A glutamine at the end of a helix stood out in this site, because the starting nanobody hydrogen-bonded to both its side chain and its backbone. It belonged to the target, a putative beta-lactamase-inhibitor-like PepSY-like domain-containing protein, which also presented several strands and loops to the binder. All structures here were generated by a model, and the effects on binding were predicted from them rather than measured.

Target sequence: MKNVLLLFVFLCSGYLMAQEGIAMKEVVTPPEVVRFAFEKQYPNKTAVWAMEYVGDDNDEMRYEAKFNLTTKTKALSVYDNLGNLKATETQIPLSQLPPKAQAYLKQNYPAKAIREIAIVVDDKNKTTYEVGIEKKTKFYDVVFDKNGGFDVIIQKD

Starting nanobody: QVQLVESGGGLVQPGGSLRLSCAASGFTFHLQHMNWVRQPPGKGLEWVSGILPGDVVKTYADSVEGRFTIIRDNDKKMVYLQMTSLKTEDTAVYYCAREWFPGDDGDPAGQAVEGQGTQVTVSS

Structure prediction before any mutation:
Amino acid sequence: MKNVLLLFVFLCSGYLMAQEGIAMKEVVTPPEVVRFAFEKQYPNKTAVWAMEYVGDDNDEMRYEAKFNLTTKTKALSVYDNLGNLKATETQIPLSQLPPKAQAYLKQNYPAKAIREIAIVVDDKNKTTYEVGIEKKTKFYDVVFDKNGGFDVIIQKD
Amino acid sequence: QVQLVESGGGLVQPGGSLRLSCAASGFTFHLQHMNWVRQPPGKGLEWVSGILPGDVVKTYADSVEGRFTIIRDNDKKMVYLQMTSLKTEDTAVYYCAREWFPGDDGDPAGQAVEGQGTQVTVSS
């Protein structure tokens, strides 16, 4: 069972890199309605698509469009199977995390363990911060609320 | 369809203030990255400011930091640029844009402005 299923309350866990030694989500071709929704939102971007099931009974489909917002900044958009945008995740530097989250990371992890950092907003306008941690070949997401308060740690492998 | 409509420009003296507005429609506004870009007379587009989804993360070009503030209102689907301490070099046509972020890529090809823009002229 992929760690993403253990995180079914997460809409956008997009820290997977090819060949990093963790299970990759399958690359898929999205339904046309989903592809058109992405192209309308980001007319000049090309995405790599993945699919997962979420929700309490694993009965809700989600399509994830991973794309480069800039050459240095990755983003992820999450759609349902009808093309409704459910969430956006954007890579940010450590300095743009709330100070409380920065302090938590400094206290608990060496800087070299910190991988990708992102701000996540869902379709209900809830904001979280997700921080990818690599420690001894294992991958974790540390999740903070909008004020930088620690919420949960989720193992990705 | 996607529409971005800028307004609020005008003629002001150096040191003055203006607030630009951008009305957006045709996309999921609160989940969209939004930016202000400007085109000074006889020059290309330059990025001014950006705001990510979540309304907290704001970025500014060095030339405007401390003087300009980007604001979004998700309920009204509006982006604003509050400008203070205006200088003659701020004279430009200002556009709001969805995909215009500063990068190390020297070519912004593939991103064009979508609105008509609003003229800001700072002159004595």

Numbering ran sequentially along each chain, without an antibody scheme. Each edit was made on the best design so far and was kept only if it ranked better.

Round 1 tried p.Gly26Ser at a binder glycine whose backbone hydrogen-bonded to Lys40 in the target's helix. The variant ranked worse than the start. Serine made no lasting contact, and the bond from binder Gln32 to target Gln41, that helix-end glutamine, also disappeared. Glycine may have allowed a backbone shape that suited the helix.

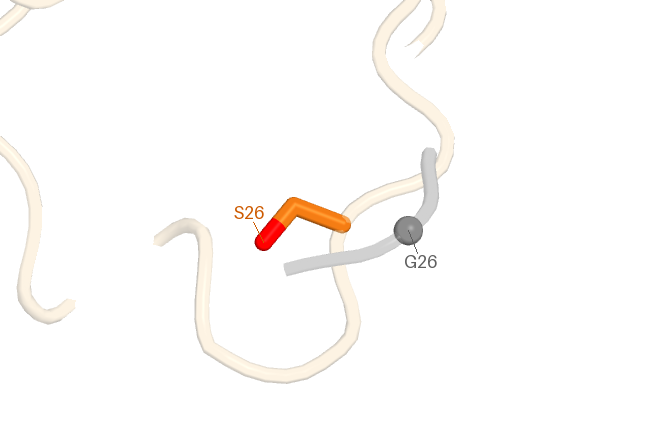
The p.Gly26Ser site, with the old residue gray and the new one orange; target residues, blue in the close-ups, were too distant to draw here. In every panel, a dashed line is a polar contact in that particular model; only those that persist from model to model count as bonds in the text.

In round 2, p.Asp104Phe replaced a binder aspartate that hydrogen-bonded to target Thr71 and lay against Lys72. The calculation favored the edit, and it was carried forward. The ring settled on a different part of the target, at Ile92, Pro93 and Gln96, while binder Asp105 took over the Lys72 contact. Covering the nonpolar isoleucine and proline was probably worth more than the lost hydrogen bond.

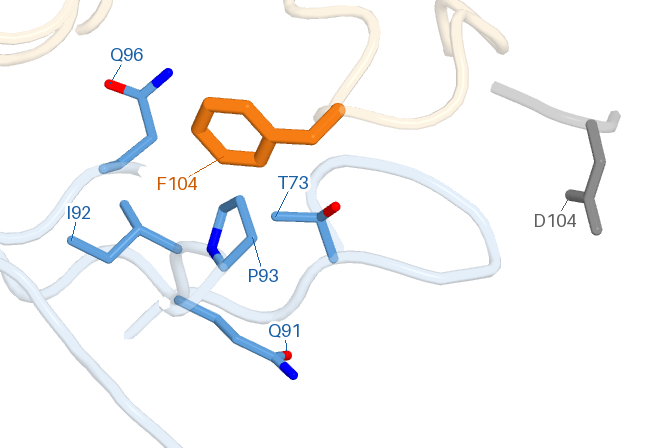
The p.Asp104Phe edit with target Thr73, Gln91, Ile92, Pro93 and Gln96.

Round 3 made p.Gln32Tyr, where the binder's glutamine hydrogen-bonded to target Gln41 and rested against both it and Tyr42. This scored far below the best design so far. No reliable pose emerged, so there were no new contacts to read. A rigid ring may not have fitted where the slimmer amide had.

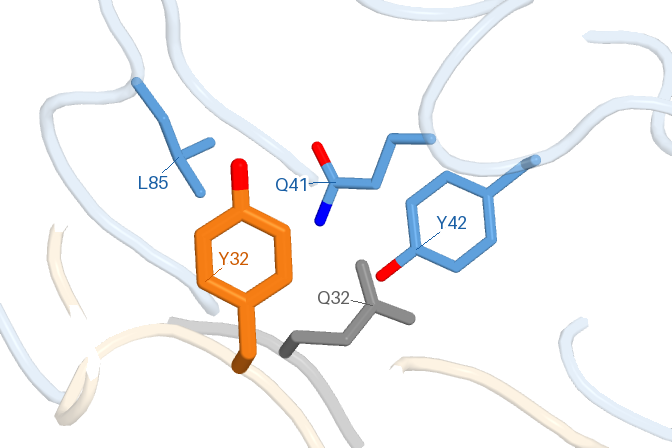
The p.Gln32Tyr edit beside target Gln41, Tyr42 and Leu85.

Round 4 tested p.Glu99Val. The binder's glutamate lay along the target loop from Tyr42 to Lys45 and hydrogen-bonded to the backbone of Asn44. The modelled interaction got weaker. Valine touched only target Tyr42, and binder Phe104 came off its patch. A short, branched, nonpolar side chain seemed poorly suited to following this largely polar loop.

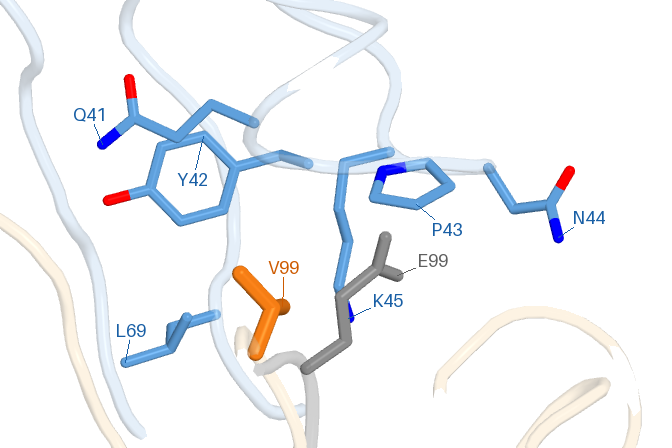
The p.Glu99Val edit with target Gln41 through Lys45 and Leu69.

Binder Pro53 sat on the target's strands at Thr88 and Val121, and round 5 changed it with p.Pro53Met. The edit was disfavored by the calculation. Methionine kept both contacts and added target Glu89 and Ile119, but binder Gly26 and Leu31 lost their backbone hydrogen bonds to the target. The longer side chain, or the loss of proline's rigidity, may have unsettled the surrounding fit.

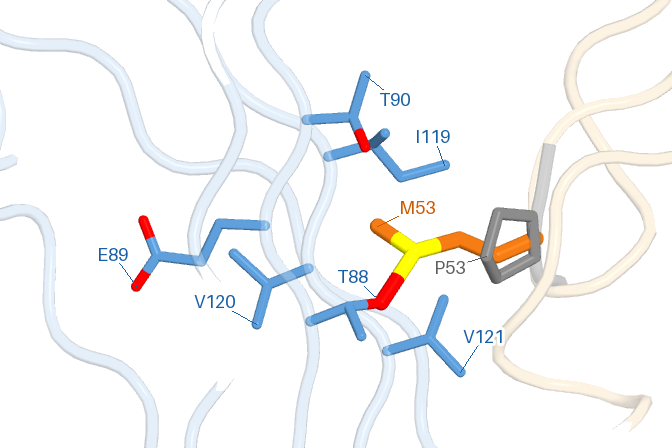
The p.Pro53Met edit among target Thr88 to Thr90 and Ile119 to Val121.

Round 6, p.Phe101Tyr, added a hydroxyl to a binder ring that leaned on target Leu69. The variant ranked about the same, so phenylalanine stayed. Tyrosine made the same contact, suggesting that the ring did the work and the hydroxyl added little.

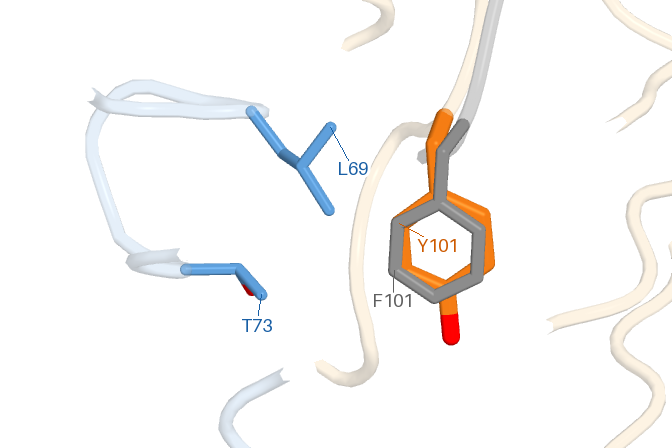
The p.Phe101Tyr edit near target Leu69 and Thr73.

With p.Pro53Arg, round 7 returned to the binder proline over target Thr88 and Val121. It ranked far worse, and the model could not place the binder with confidence. Together with the methionine result, this suggested a preference for a compact residue, with a charge beside the target's valine perhaps adding to the cost.

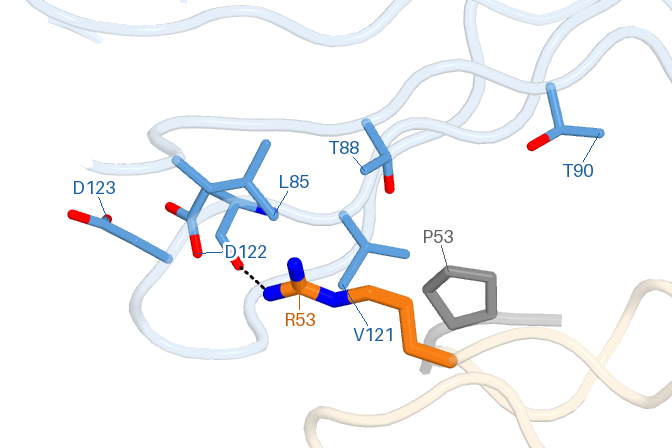
The p.Pro53Arg edit with target Leu85, Thr88, Thr90 and Val121 to Asp123.

Round 8 applied p.Phe27Thr to a binder residue that only grazed target Gln41. The edit was expected to hurt binding. Threonine found no stable partner, and the backbone hydrogen bonds from binder Gly26 and Thr28 to target Lys40 and Gln41 were lost. The phenylalanine probably supported its own loop, holding its neighbors in position against the helix.

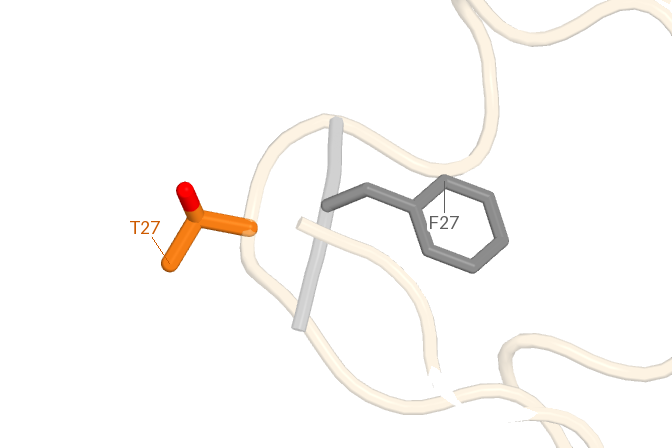
The p.Phe27Thr edit, with no target residue near enough to draw.

In round 9, p.Ala109Tyr enlarged a binder alanine that lightly brushed target Lys45, Leu69 and Thr70. It scored about level with the best design so far and was not kept. The tyrosine made no persistent contact, and although some contacts shifted elsewhere, its extra bulk apparently went unused at this edge of the interface.

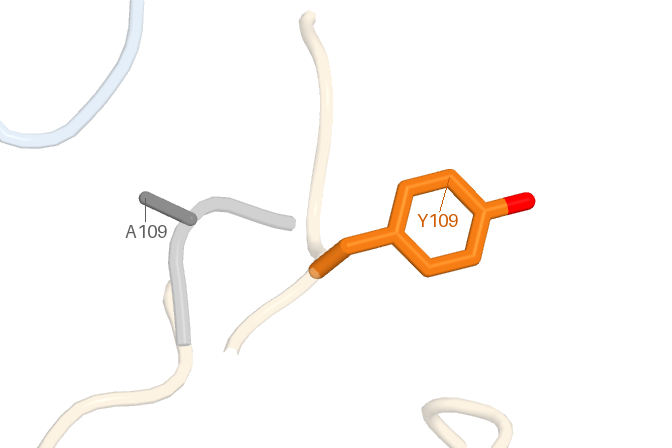
The p.Ala109Tyr edit, with no target residue within drawing distance.

Round 10 reversed a charge with p.Glu99Lys, at the binder glutamate that ran along target Tyr42 to Lys45. The calculation strongly disfavored it and gave no dependable pose. Lysine could not accept a hydrogen bond from the loop's backbone, and repulsion from target Lys45 was another plausible cost.

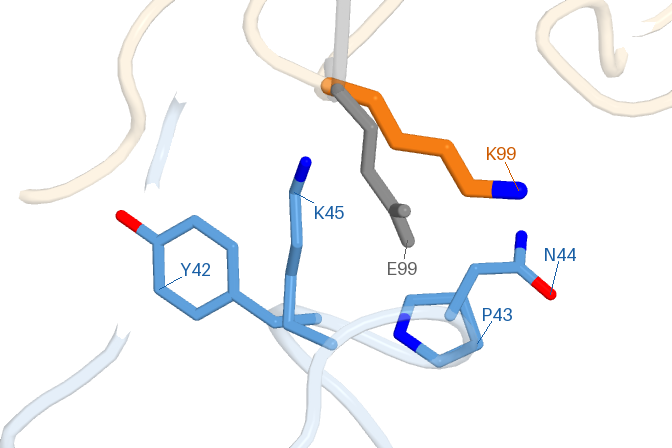
The p.Glu99Lys variant laid onto the earlier pose, with target Tyr42, Pro43, Asn44 and Lys45.

Round 11 introduced p.Leu52Tyr where the binder's leucine rested on target Thr90. The modelled interaction got much weaker. Tyrosine met target Leu69 instead, and the binder shifted, gaining a few contacts but losing the backbone bonds from its Gly26 and Thr28 to the helix. The ring was probably too large for the leucine's space.

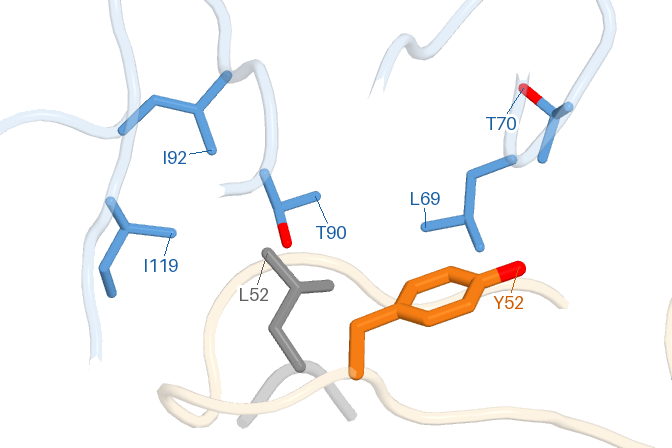
The p.Leu52Tyr edit with target Leu69, Thr70, Thr90, Ile92 and Ile119.

In round 12, p.Gly54Thr put a side chain on a binder glycine that skimmed target Val121 and Thr127. The result scored far below the best design so far. Threonine pressed against target Ile119, Val121 and Thr127, but binder Thr28 lost its hydrogen bond to target Gln41, and binder Gln32 lost its packing there. Filling this gap may have levered the binder out of place at the helix.

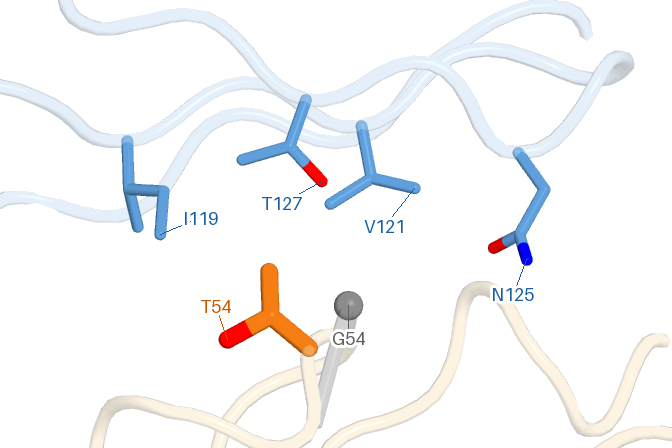
The p.Gly54Thr edit beside target Ile119, Val121, Asn125 and Thr127.

Round 13 tried p.Leu31Lys. The binder's leucine nestled among target Leu85, Val121, Asp122 and Asp123, with its backbone hydrogen-bonded to Thr88. The edit was expected to hurt badly, and no trustworthy pose was found. Despite the nearby aspartates, putting a charge against the target's leucine and valine probably cost too much.

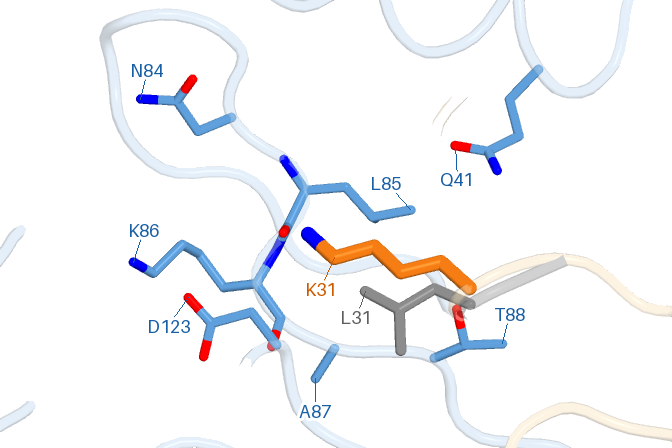
The p.Leu31Lys variant laid onto the earlier pose, with target Gln41, Asn84 to Thr88 and Asp123.

Round 14, p.Glu99Gln, removed the charge but kept the shape of the binder residue lying along target Tyr42 to Lys45. The ranking hardly moved, and glutamate stayed. Glutamine retained only the contact with target Pro43, so the contacts alone did not explain the tie. Alongside valine and lysine, it suggested that a polar side chain of this length was enough, provided it was not positive.

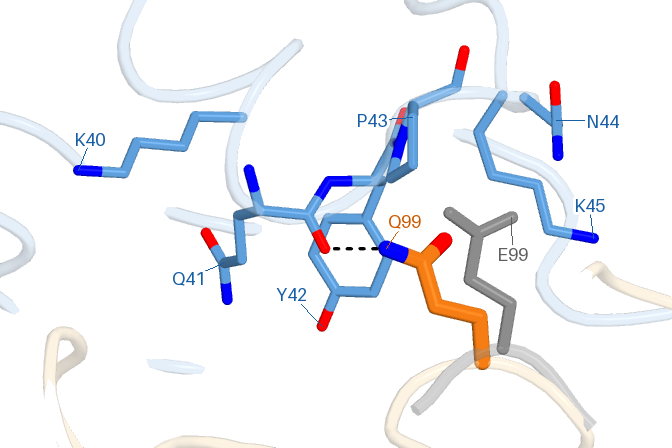
The p.Glu99Gln edit along target Lys40 through Lys45.

Round 15 made p.Val57Ile at a binder valine that touched target Gln96. The modelled interaction got stronger, and the edit joined p.Asp104Phe in the best design so far. Isoleucine kept that contact and also reached target Ile92 and Ile119. The added carbon likely improved nonpolar packing next to the patch covered by binder Phe104.

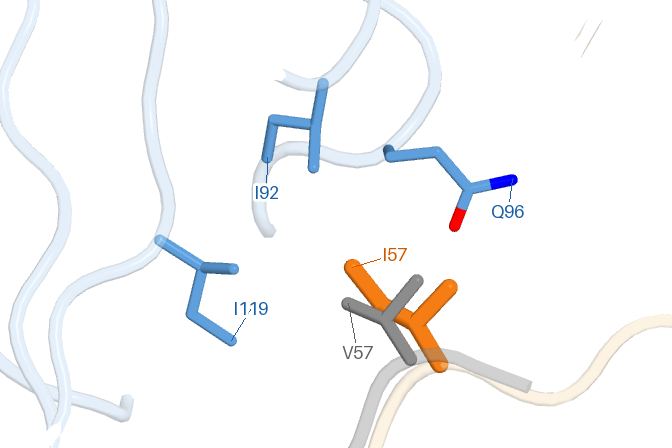
The p.Val57Ile edit with target Ile92, Gln96 and Ile119.

In round 16, p.Phe104Pro replaced the binder ring lying on target Ile92, Pro93 and Gln96. This ranked worse. Proline held no steady contact with the target, which suggested that the earlier gain came from the ring's reach and packing, beyond simply removing the aspartate.

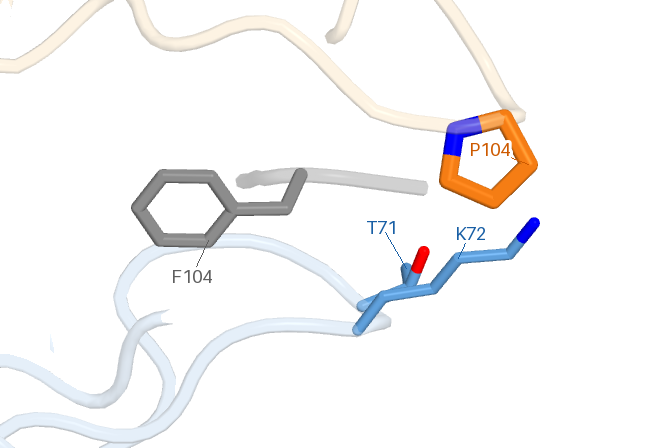
The p.Phe104Pro edit near target Thr71 and Lys72.

Round 17 repeated p.Leu52Tyr, now with binder Ile57 present and the leucine still against target Thr90. The variant ranked far worse, this time without a convincing pose. That again fitted the idea of too little room for an aromatic ring.

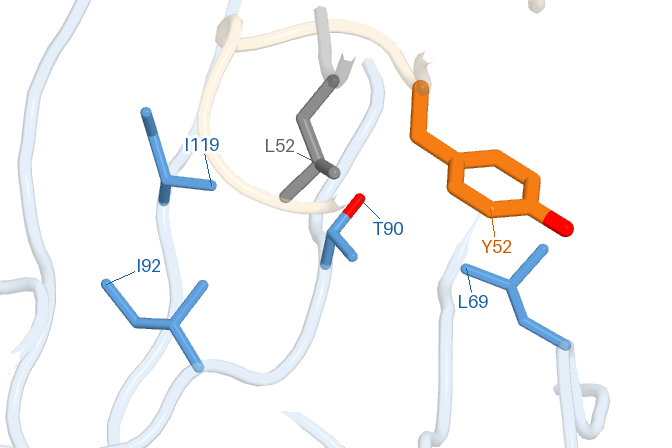
The p.Leu52Tyr edit with target Leu69, Thr90, Ile92 and Ile119.

Round 18 tested p.His33Val on a binder histidine that hydrogen-bonded to target Tyr42 and Thr90 and touched Leu69. It scored above the best design so far and was kept. Valine retained only the Leu69 contact. Binder Phe27 gained packing on target Gln41, while binder Leu31 lost its backbone hydrogen bond and binder Gln32 lost its packing. These contacts did not readily explain the gain, though the histidine's bonds may not have repaid the cost of shielding a polar ring from water.

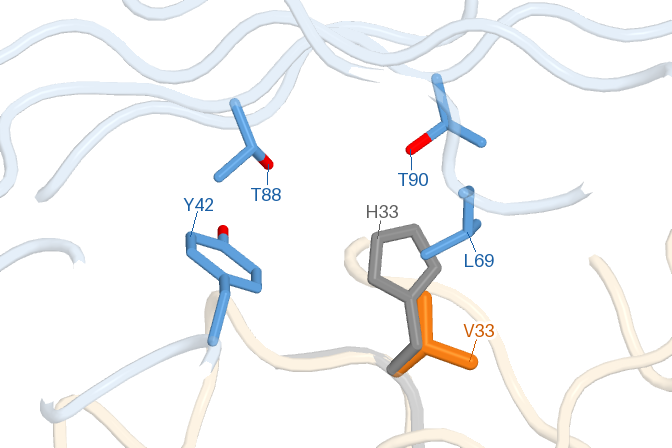
The p.His33Val edit among target Tyr42, Leu69, Thr88 and Thr90.

The best design overall was p.His33Val + p.Val57Ile + p.Asp104Phe. It ranked far better than the start, and its interface was predicted with confidence.

Final nanobody: QVQLVESGGGLVQPGGSLRLSCAASGFTFHLQVMNWVRQPPGKGLEWVSGILPGDVIKTYADSVEGRFTIIRDNDKKMVYLQMTSLKTEDTAVYYCAREWFPGFDGDPAGQAVEGQGTQVTVSS

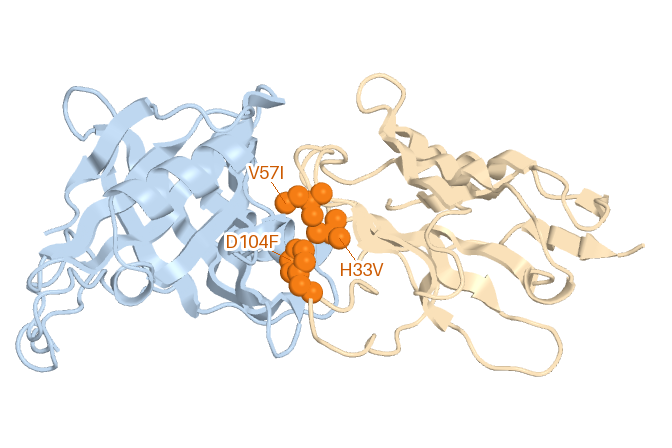
The whole final complex, with the target pale blue, the binder pale orange and the side chains changed by p.His33Val + p.Val57Ile + p.Asp104Phe as orange spheres.

Taken together, the predictions favored a binder with nonpolar side chains across the target's strands and polar ones along its helix end and adjoining loop. On the nonpolar side, that meant binder Leu31 against target Leu85 and Val121, with binder Ile57 and Phe104 around target Ile92 and Gln96. Over target Leu69, they favored a small nonpolar residue at binder position 33 and accepted either phenylalanine or tyrosine at 101. On the polar side, binder Gln32 bonded to target Gln41, and binder Arg98, which was never edited, bonded to the backbone of target Lys40 and Gln41. Glutamate or glutamine at binder position 99 suited the loop beside them.

The calculations disfavored extra bulk at binder positions 32, 52, 53 and 54, positive charge at 31, 53 and 99, valine at 99 and proline at 104. They also favored keeping binder Gly26 and Phe27, which seemed to shape the loop facing the helix. Added contacts were expected to help where they extended nonpolar packing around target Ile92, but not where they came at the cost of the backbone hydrogen bonds to that helix.